Designing a minibinder against a Flavobacterium DUF3592 protein

The target is a DUF3592 domain-containing protein from an unclassified Flavobacterium. Its site combines a long, largely hydrophobic helical surface with a neighboring loop and strands.

Target sequence: MINKLILKEAQILNFLYLMFILGSLYAVYRGTHRQDYLKQNCEFTIGRAFEYTGTGGNNGFVAYKYFVNGSIYKGDVRRNFEKASPLGKYYVLKYSKIKPEISEIYLNEEVTDSGKIVKAGFKYQKE

The starting binder has 63 residues and meets the site with two helices.

Starting sequence: SPFPGVSEEEYEEFVQRFGELFDEAFYVARKPGGLEALAEALDKTDQMMALLRELFRKRRAAQ

Predicted structure:
Amino acid sequence: MINKLILKEAQILNFLYLMFILGSLYAVYRGTHRQDYLKQNCEFTIGRAFEYTGTGGNNGFVAYKYFVNGSIYKGDVRRNFEKASPLGKYYVLKYSKIKPEISEIYLNEEVTDSGKIVKAGFKYQKE
Amino acid sequence: SPFPGVSEEEYEEFVQRFGELFDEAFYVARKPGGLEALAEALDKTDQMMALLRELFRKRRAAQ
């Protein structure tokens, strides 16, 4: 009884480990292609941080959104718990012209110019 | 708890920590990072498997 349980648990662990390793290799392969897209054919715009996200209960990520050619795109970035909340604020964002879903937001480069924010596709908020 | 030998508090902590590790691994998967990202993803995978091993160990101990 106990030996069969140990063997079954080991098979589950090995299967999961293999799947996670293969997933990690695939993801890094895709991530390498992401870096090339952002280096070679990029454009700058403005993104808005709007929500803390995460499945682990600490909400360790910041979701952001931006517009390219009238279409909305979303991304996320690691939350810095030592800095003030970025939610509701606008930041410089770089995206791939080839694959606009590939982006990088710069939370150290806040944009407060309402004209630039509206030109980026955001609605101007009335007081 | 759905696992014999694991208290409700222990199971909730496992779910939270496993989820945090998964989120970190998934984040590196979607961002530029190369070999450093691979190393980080494998480190998170090792930690996730360690949590599962411990959960299974507790189940075996309870029989």

All effects on binding described here, like the structures behind them, are computed and have not been measured. Each trial mutates the working design, meaning the best binder so far, and is compared with it.

1. What does p.Met49Ser do in the binder's second helix? It is predicted to weaken binding and is dropped. Met49 lies against target Leu16 and Tyr17, and a short, polar serine probably cannot cover that hydrophobic patch. The variant has no reliable modelled pose, so its contacts are unknown.

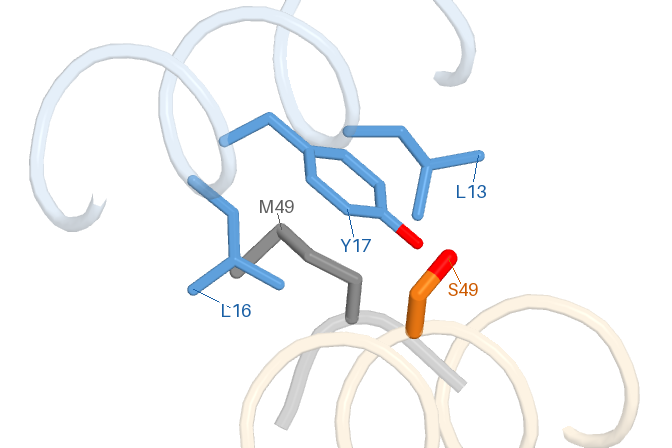
Binder p.Met49Ser beside target Leu13, Leu16 and Tyr17, with the old side chain gray, the new one orange and target residues blue. The close-ups each come from a single predicted structure, whose polar contacts are dashed; the text counts only contacts that most of the models share.

2. How do p.Phe18Leu, p.Asp46Glu and p.Phe56Leu fare together? The calculation disfavors them, and the working design stands. Originally, Phe18 grazes target Phe20, Asp46 hydrogen-bonds to target Tyr17, and Phe56 rests on target Glu9, Ile12 and Leu13. Smaller hydrophobic groups and a longer acid may fit less well, but the new arrangement is uncertain.

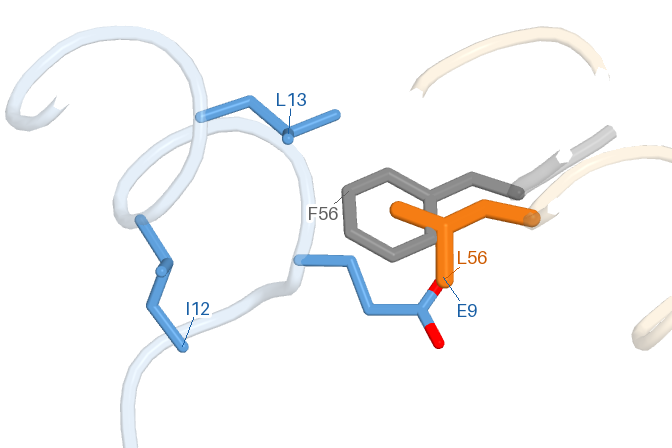
Binder p.Phe56Leu with target Glu9, Ile12 and Leu13.

3. What follows from introducing a charge with p.Met49Glu? The variant is inferior by the score and is set aside. It cannot be placed with confidence. Since both serine and glutamate fall short, the patch at target Leu16 and Tyr17 seems to prefer methionine's nonpolar chain.

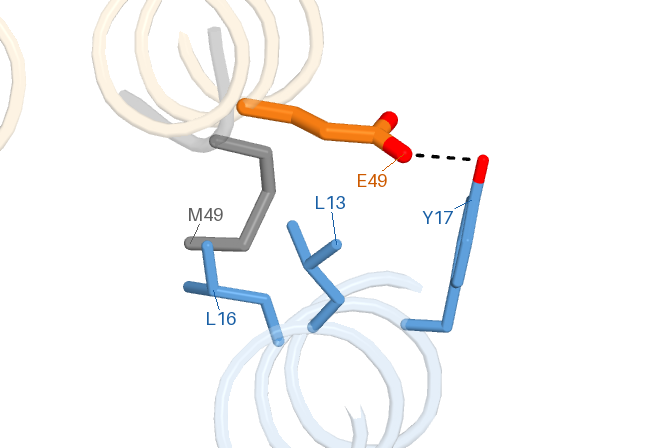
Binder p.Met49Glu with target Leu13, Leu16 and Tyr17.

4. What is the effect of p.Glu20Asp, p.Tyr27Arg and p.Arg60Tyr? The set is predicted to be very harmful and is discarded. In the working design, Glu20 meets target Gly56 and Asn58, Tyr27 covers target Phe61, Val77 and Arg78, and Arg60 forms a salt bridge with target Glu9. Losing that bridge and putting a positive charge near target Arg78 could both hurt, though no dependable structure confirms it.

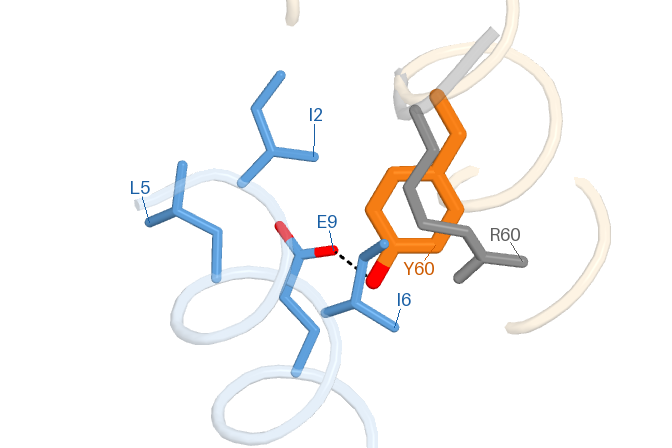
Binder p.Arg60Tyr near target Ile2, Leu5, Ile6 and Glu9.

5. How does the first helix respond to p.Glu24Phe, p.Tyr27Met and p.Arg30His? The combination is computed to be unfavorable and is not kept. It removes the charges behind two salt bridges, from Glu24 to target Arg78 and from Arg30 to target Asp76, along with the ring at binder position 27. The resulting pose is unresolved, and these losses cannot be weighed separately.

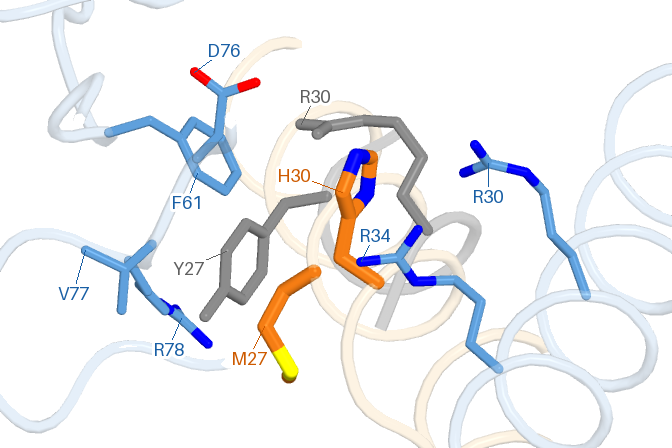
Binder p.Tyr27Met and p.Arg30His among target Arg34, Phe61, Asp76, Val77 and Arg78.

6. What happens with p.Phe56Glu, late in the second helix? Predicted binding weakens, so phenylalanine stays. No clear pose emerges, but glutamate would plausibly pack poorly against target Ile12 and Leu13 and be repelled by target Glu9, all three of which the ring contacts.

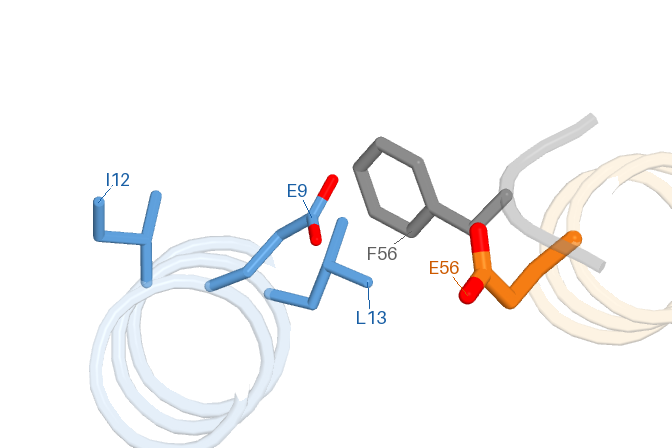
Binder p.Phe56Glu beside target Glu9, Ile12 and Leu13.

7. Where do p.Gln16Asn, p.Leu38Tyr and p.Leu52Phe leave the design? They are disfavored by the calculation and left behind. Gln16 only brushes target Gly56, whereas Leu38 nestles against target Ser24, Leu25 and Val28, and Leu52 against target Leu13. Aromatic rings may be too bulky there, although their placement is uncertain.

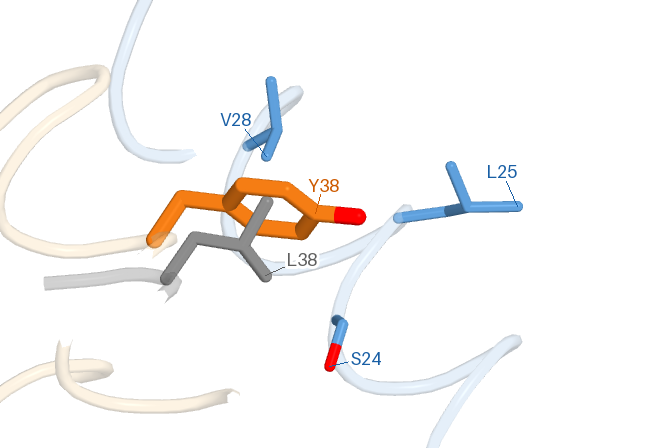
Binder p.Leu38Tyr with target Ser24, Leu25 and Val28.

8. What about a smaller side chain, with p.Leu38Ser alone? It is predicted to be harmful, and leucine remains. The variant lacks a trustworthy pose, but serine presumably gives up leucine's hydrophobic contact with target Leu25 and Val28.

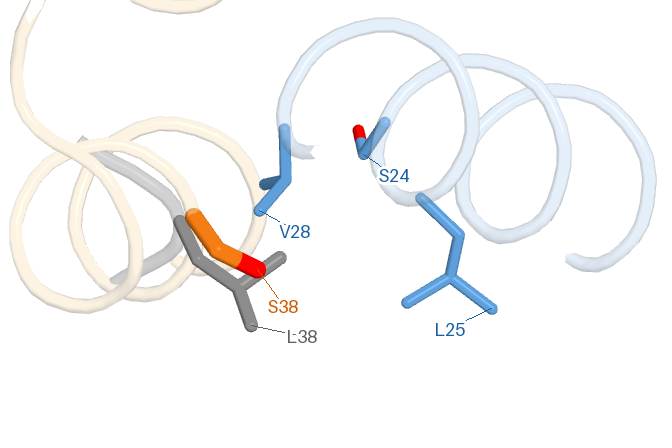
Binder p.Leu38Ser with target Ser24, Leu25 and Val28.

9. How do p.Tyr27Phe, p.Ala37Ile and p.Leu52Pro compare with the working design? Together they are inferior by the score and are not adopted. Phenylalanine preserves the ring that faces the target's strands, and Ala37 has no lasting contact to lose. Proline is a plausible culprit, since it disrupts helices and replaces a leucine touching target Leu13, but it is not tested alone and the pose is unsettled.

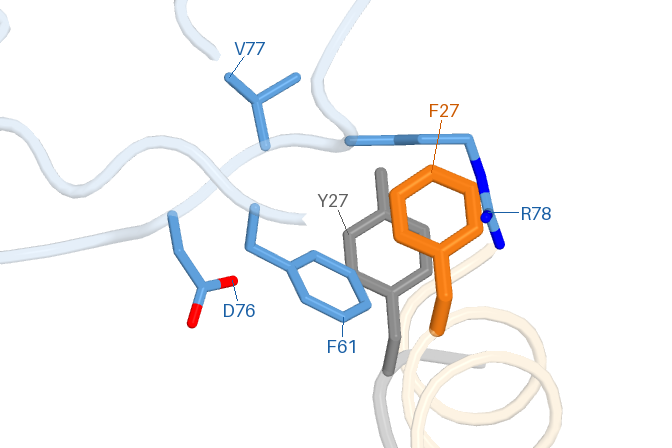
Binder p.Tyr27Phe near target Phe61, Asp76, Val77 and Arg78.

10. What comes of p.Gln16Lys, p.Leu38Phe and p.Phe56His? The trio is computed to be unfavorable, leaving the working design unchanged. The new contacts cannot be read reliably. A ring at binder position 38 may crowd target Leu25 and Val28, while histidine offers target Ile12 and Leu13 a more polar surface than phenylalanine does.

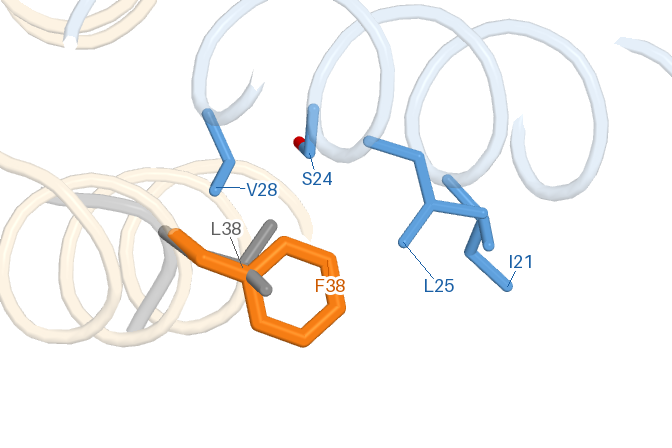
Binder p.Leu38Phe beside target Ile21, Ser24, Leu25 and Val28.

11. What do the adjacent mutations p.Phe22Leu, p.Asp23Ser and p.Glu24Lys do? They are predicted to weaken binding greatly and are rejected. Before the change, Phe22 touches target Phe20, Asp23 hydrogen-bonds to the target loop at Thr55 and Gly56, and Glu24 pairs with target Arg78. The variant has no convincing pose, but serine may not sustain those bonds, and lysine would turn attraction into repulsion.

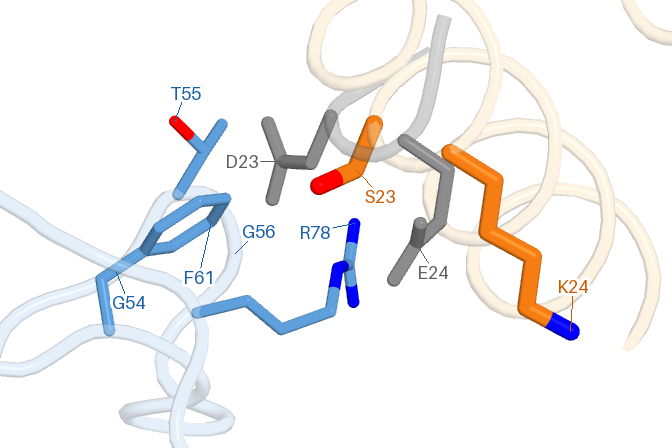
Binder p.Asp23Ser and p.Glu24Lys with target Gly54, Thr55, Gly56, Phe61 and Arg78.

12. What does p.Arg59Tyr do near the binder's end? It is predicted to be helpful and enters the working design. Arginine's salt bridge with target Glu9 disappears, and tyrosine finds no stable partner, so local contacts do not explain the gain. Elsewhere, binder Phe18 replaces Phe22 against target Phe20. Binder Asp23 trades contacts with target Gly54 and Gly56 for a hydrogen bond to target Asn58, and binder Thr45 gains one to target Ser24.

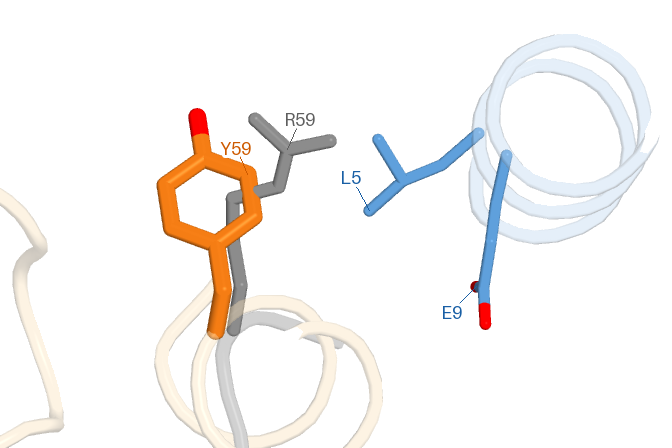
Binder p.Arg59Tyr near target Leu5 and Glu9.

13. How does the design fare with p.Tyr27Phe, p.Pro32Glu and p.Arg53Gln? It is strongly favored by the calculation, and all three carry forward. Phe27 keeps tyrosine's contacts with target Phe61 and Arg78, Glu32 only skims target Gln35 where proline packed, and Gln53 settles on target Leu13, which arginine hardly reached. Binder Phe22 and Phe26 gain packing on target Phe20 and Ser24 respectively, and the backbone of binder Lys31 bonds to target Arg34, though binder Thr45 loses its hydrogen bond. A closer overall fit may be responsible, but no single mutation can be credited.

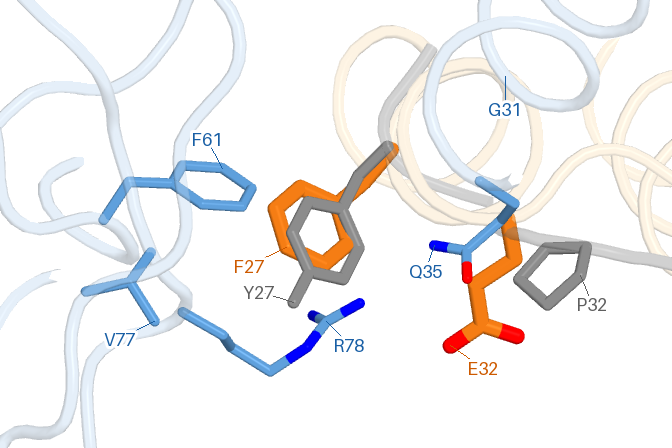
Binder p.Tyr27Phe and p.Pro32Glu among target Gly31, Gln35, Phe61, Val77 and Arg78.

14. What results from p.Ala29Leu in the first helix? It is computed to be highly unfavorable, so alanine stays. Alanine sits against target Ala27 and Val28, and leucine also reaches target Ser24. Farther away, binder Met49 shifts from target Leu13 to Leu16, and binder Phe56 loses target Ile12. This suggests that extra bulk in a tight spot displaces the binder.

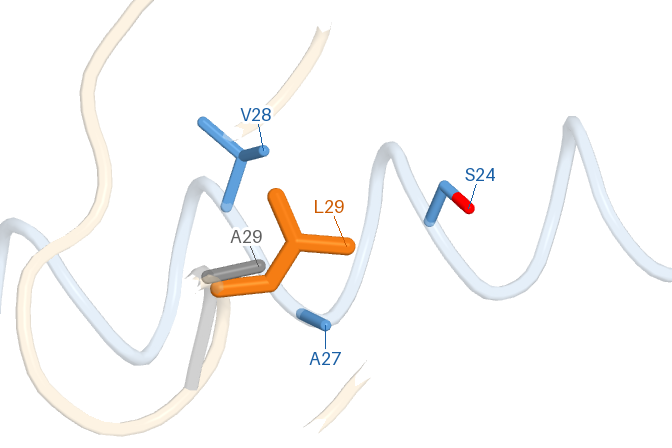
Binder p.Ala29Leu with target Ser24, Ala27 and Val28.

15. How are p.Glu20Arg, p.Phe22Ala and p.Lys31Phe judged? The variant is far inferior by the score and is dropped. Binder position 20 remains peripheral, but Ala22 loses the ring's packing on target Phe20 and Thr55. Phe31 keeps the backbone bonds to target Arg34 and Gln35 while giving up lysine's salt bridge and hydrogen bond to target Asp76. These losses probably outweigh new backbone bonds nearby.

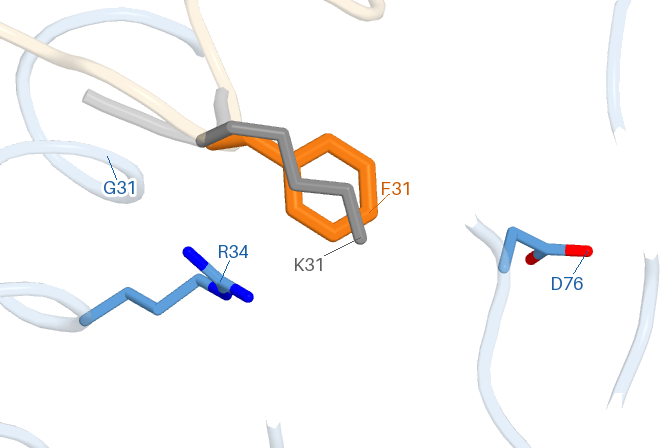
Binder p.Lys31Phe beside target Gly31, Arg34 and Asp76.

16. What do p.Glu32Phe, p.Gly34Ala and p.Leu38Ile do around the turn between the binder's helices? They are predicted to weaken binding sharply and are not retained. Glu32 and Gly34 make only glancing contact, while Leu38 lies on target Ser24, Leu25 and Val28. The turn may need glycine's flexibility, or isoleucine's branching may fit poorly. Without a credible pose, the cause remains open.

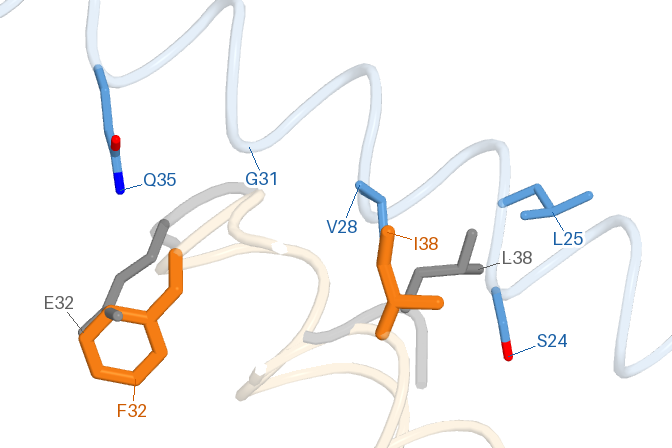
Binder p.Leu38Ile and p.Glu32Phe with target Ser24, Leu25, Val28, Gly31 and Gln35.

17. What is the verdict on p.Gly19Trp, p.Ala41Leu and p.Asp46Ser? The calculation strongly disfavors them, and the working design holds. Trp19 and Leu41 turn faint contacts into packing on target Thr55 and Ser24 respectively, and new salt bridges reach target Arg78. However, Ser46 loses the hydrogen bond to target Tyr17, and binder Phe18 and Phe22 both leave target Phe20. The lost contacts appear to matter more than the added ones.

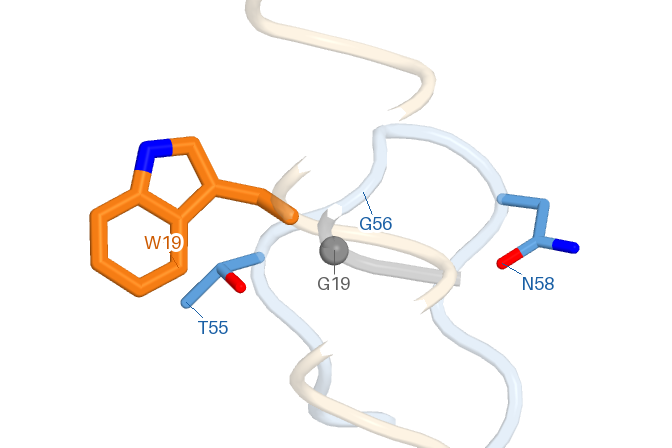
Binder p.Gly19Trp near target Thr55, Gly56 and Asn58.

18. How does the second helix respond to p.Leu42Ile, p.Thr45Ile and p.Tyr59Arg? The set is predicted to strengthen binding and is kept. Ile42 presses on target Ile21, which leucine only grazed, and Ile45 adds that residue to threonine's contacts with target Tyr17 and Phe20. Arg59 exchanges the contact tyrosine now makes with target Leu5 for the original salt bridge to target Glu9, and binder Phe26 gains target Phe20. Because arginine lost to tyrosine earlier, fuller hydrophobic packing is the likelier explanation, though it is not isolated.

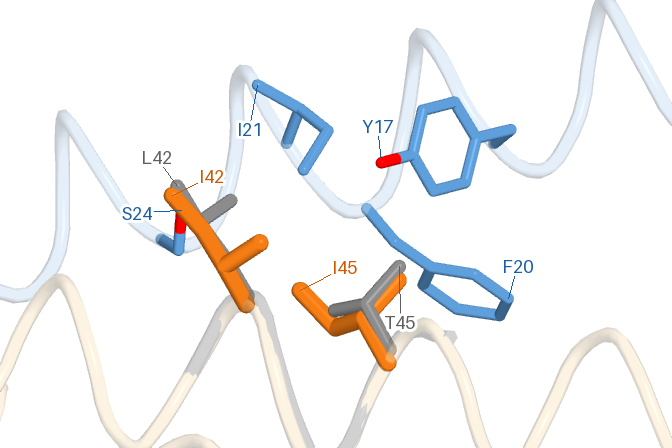
Binder p.Thr45Ile and p.Leu42Ile with target Tyr17, Phe20, Ile21 and Ser24.

The design from trial 18 is the best overall, far superior to the start by the score and with a confidently predicted interface. It carries p.Tyr27Phe, p.Pro32Glu, p.Leu42Ile, p.Thr45Ile and p.Arg53Gln.

Final sequence: SPFPGVSEEEYEEFVQRFGELFDEAFFVARKEGGLEALAEAIDKIDQMMALLQELFRKRRAAQ

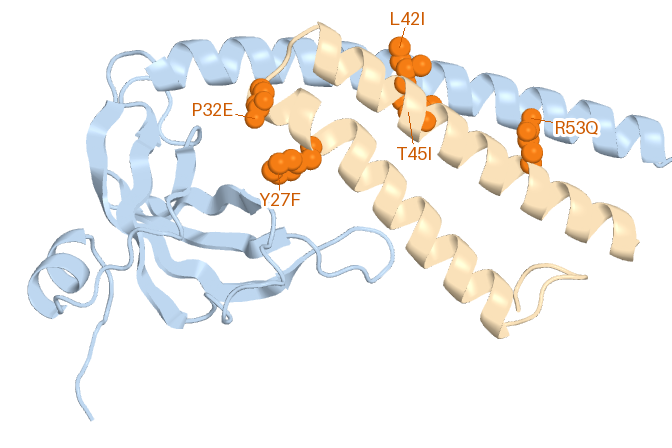
The whole final complex, with the target pale blue, the binder pale orange and side chains that differ from the start as orange spheres.

The predictions favor a binder that covers the target's helical surface with well-fitted nonpolar side chains. Binder Phe18, Phe22 and Phe26 gather around target Phe20, and binder Ile42 and Ile45 cover target Ile21. Single mutations give the clearest support for hydrophobic Leu38, Met49 and Phe56 in the binder, and for a small residue at its position 29.

Around that core, the favored design supplies polar partners: Asp23 for target Thr55, Asp46 for target Tyr17, Glu24 for target Arg78, Arg30 and Lys31 for target Asp76, and Arg60 for target Glu9. An aromatic ring at binder position 27 covers the target's strands. Evidence for these comes from combined mutations and is less direct, and the salt bridge from binder position 59 appears dispensable.

The predictions argue against polar replacements at binder positions 38, 49 and 56 and against bulk at position 29. More tentatively, they discourage proline within the second helix, reversed charges at salt bridges, and new contacts made at the expense of packing around target Phe20.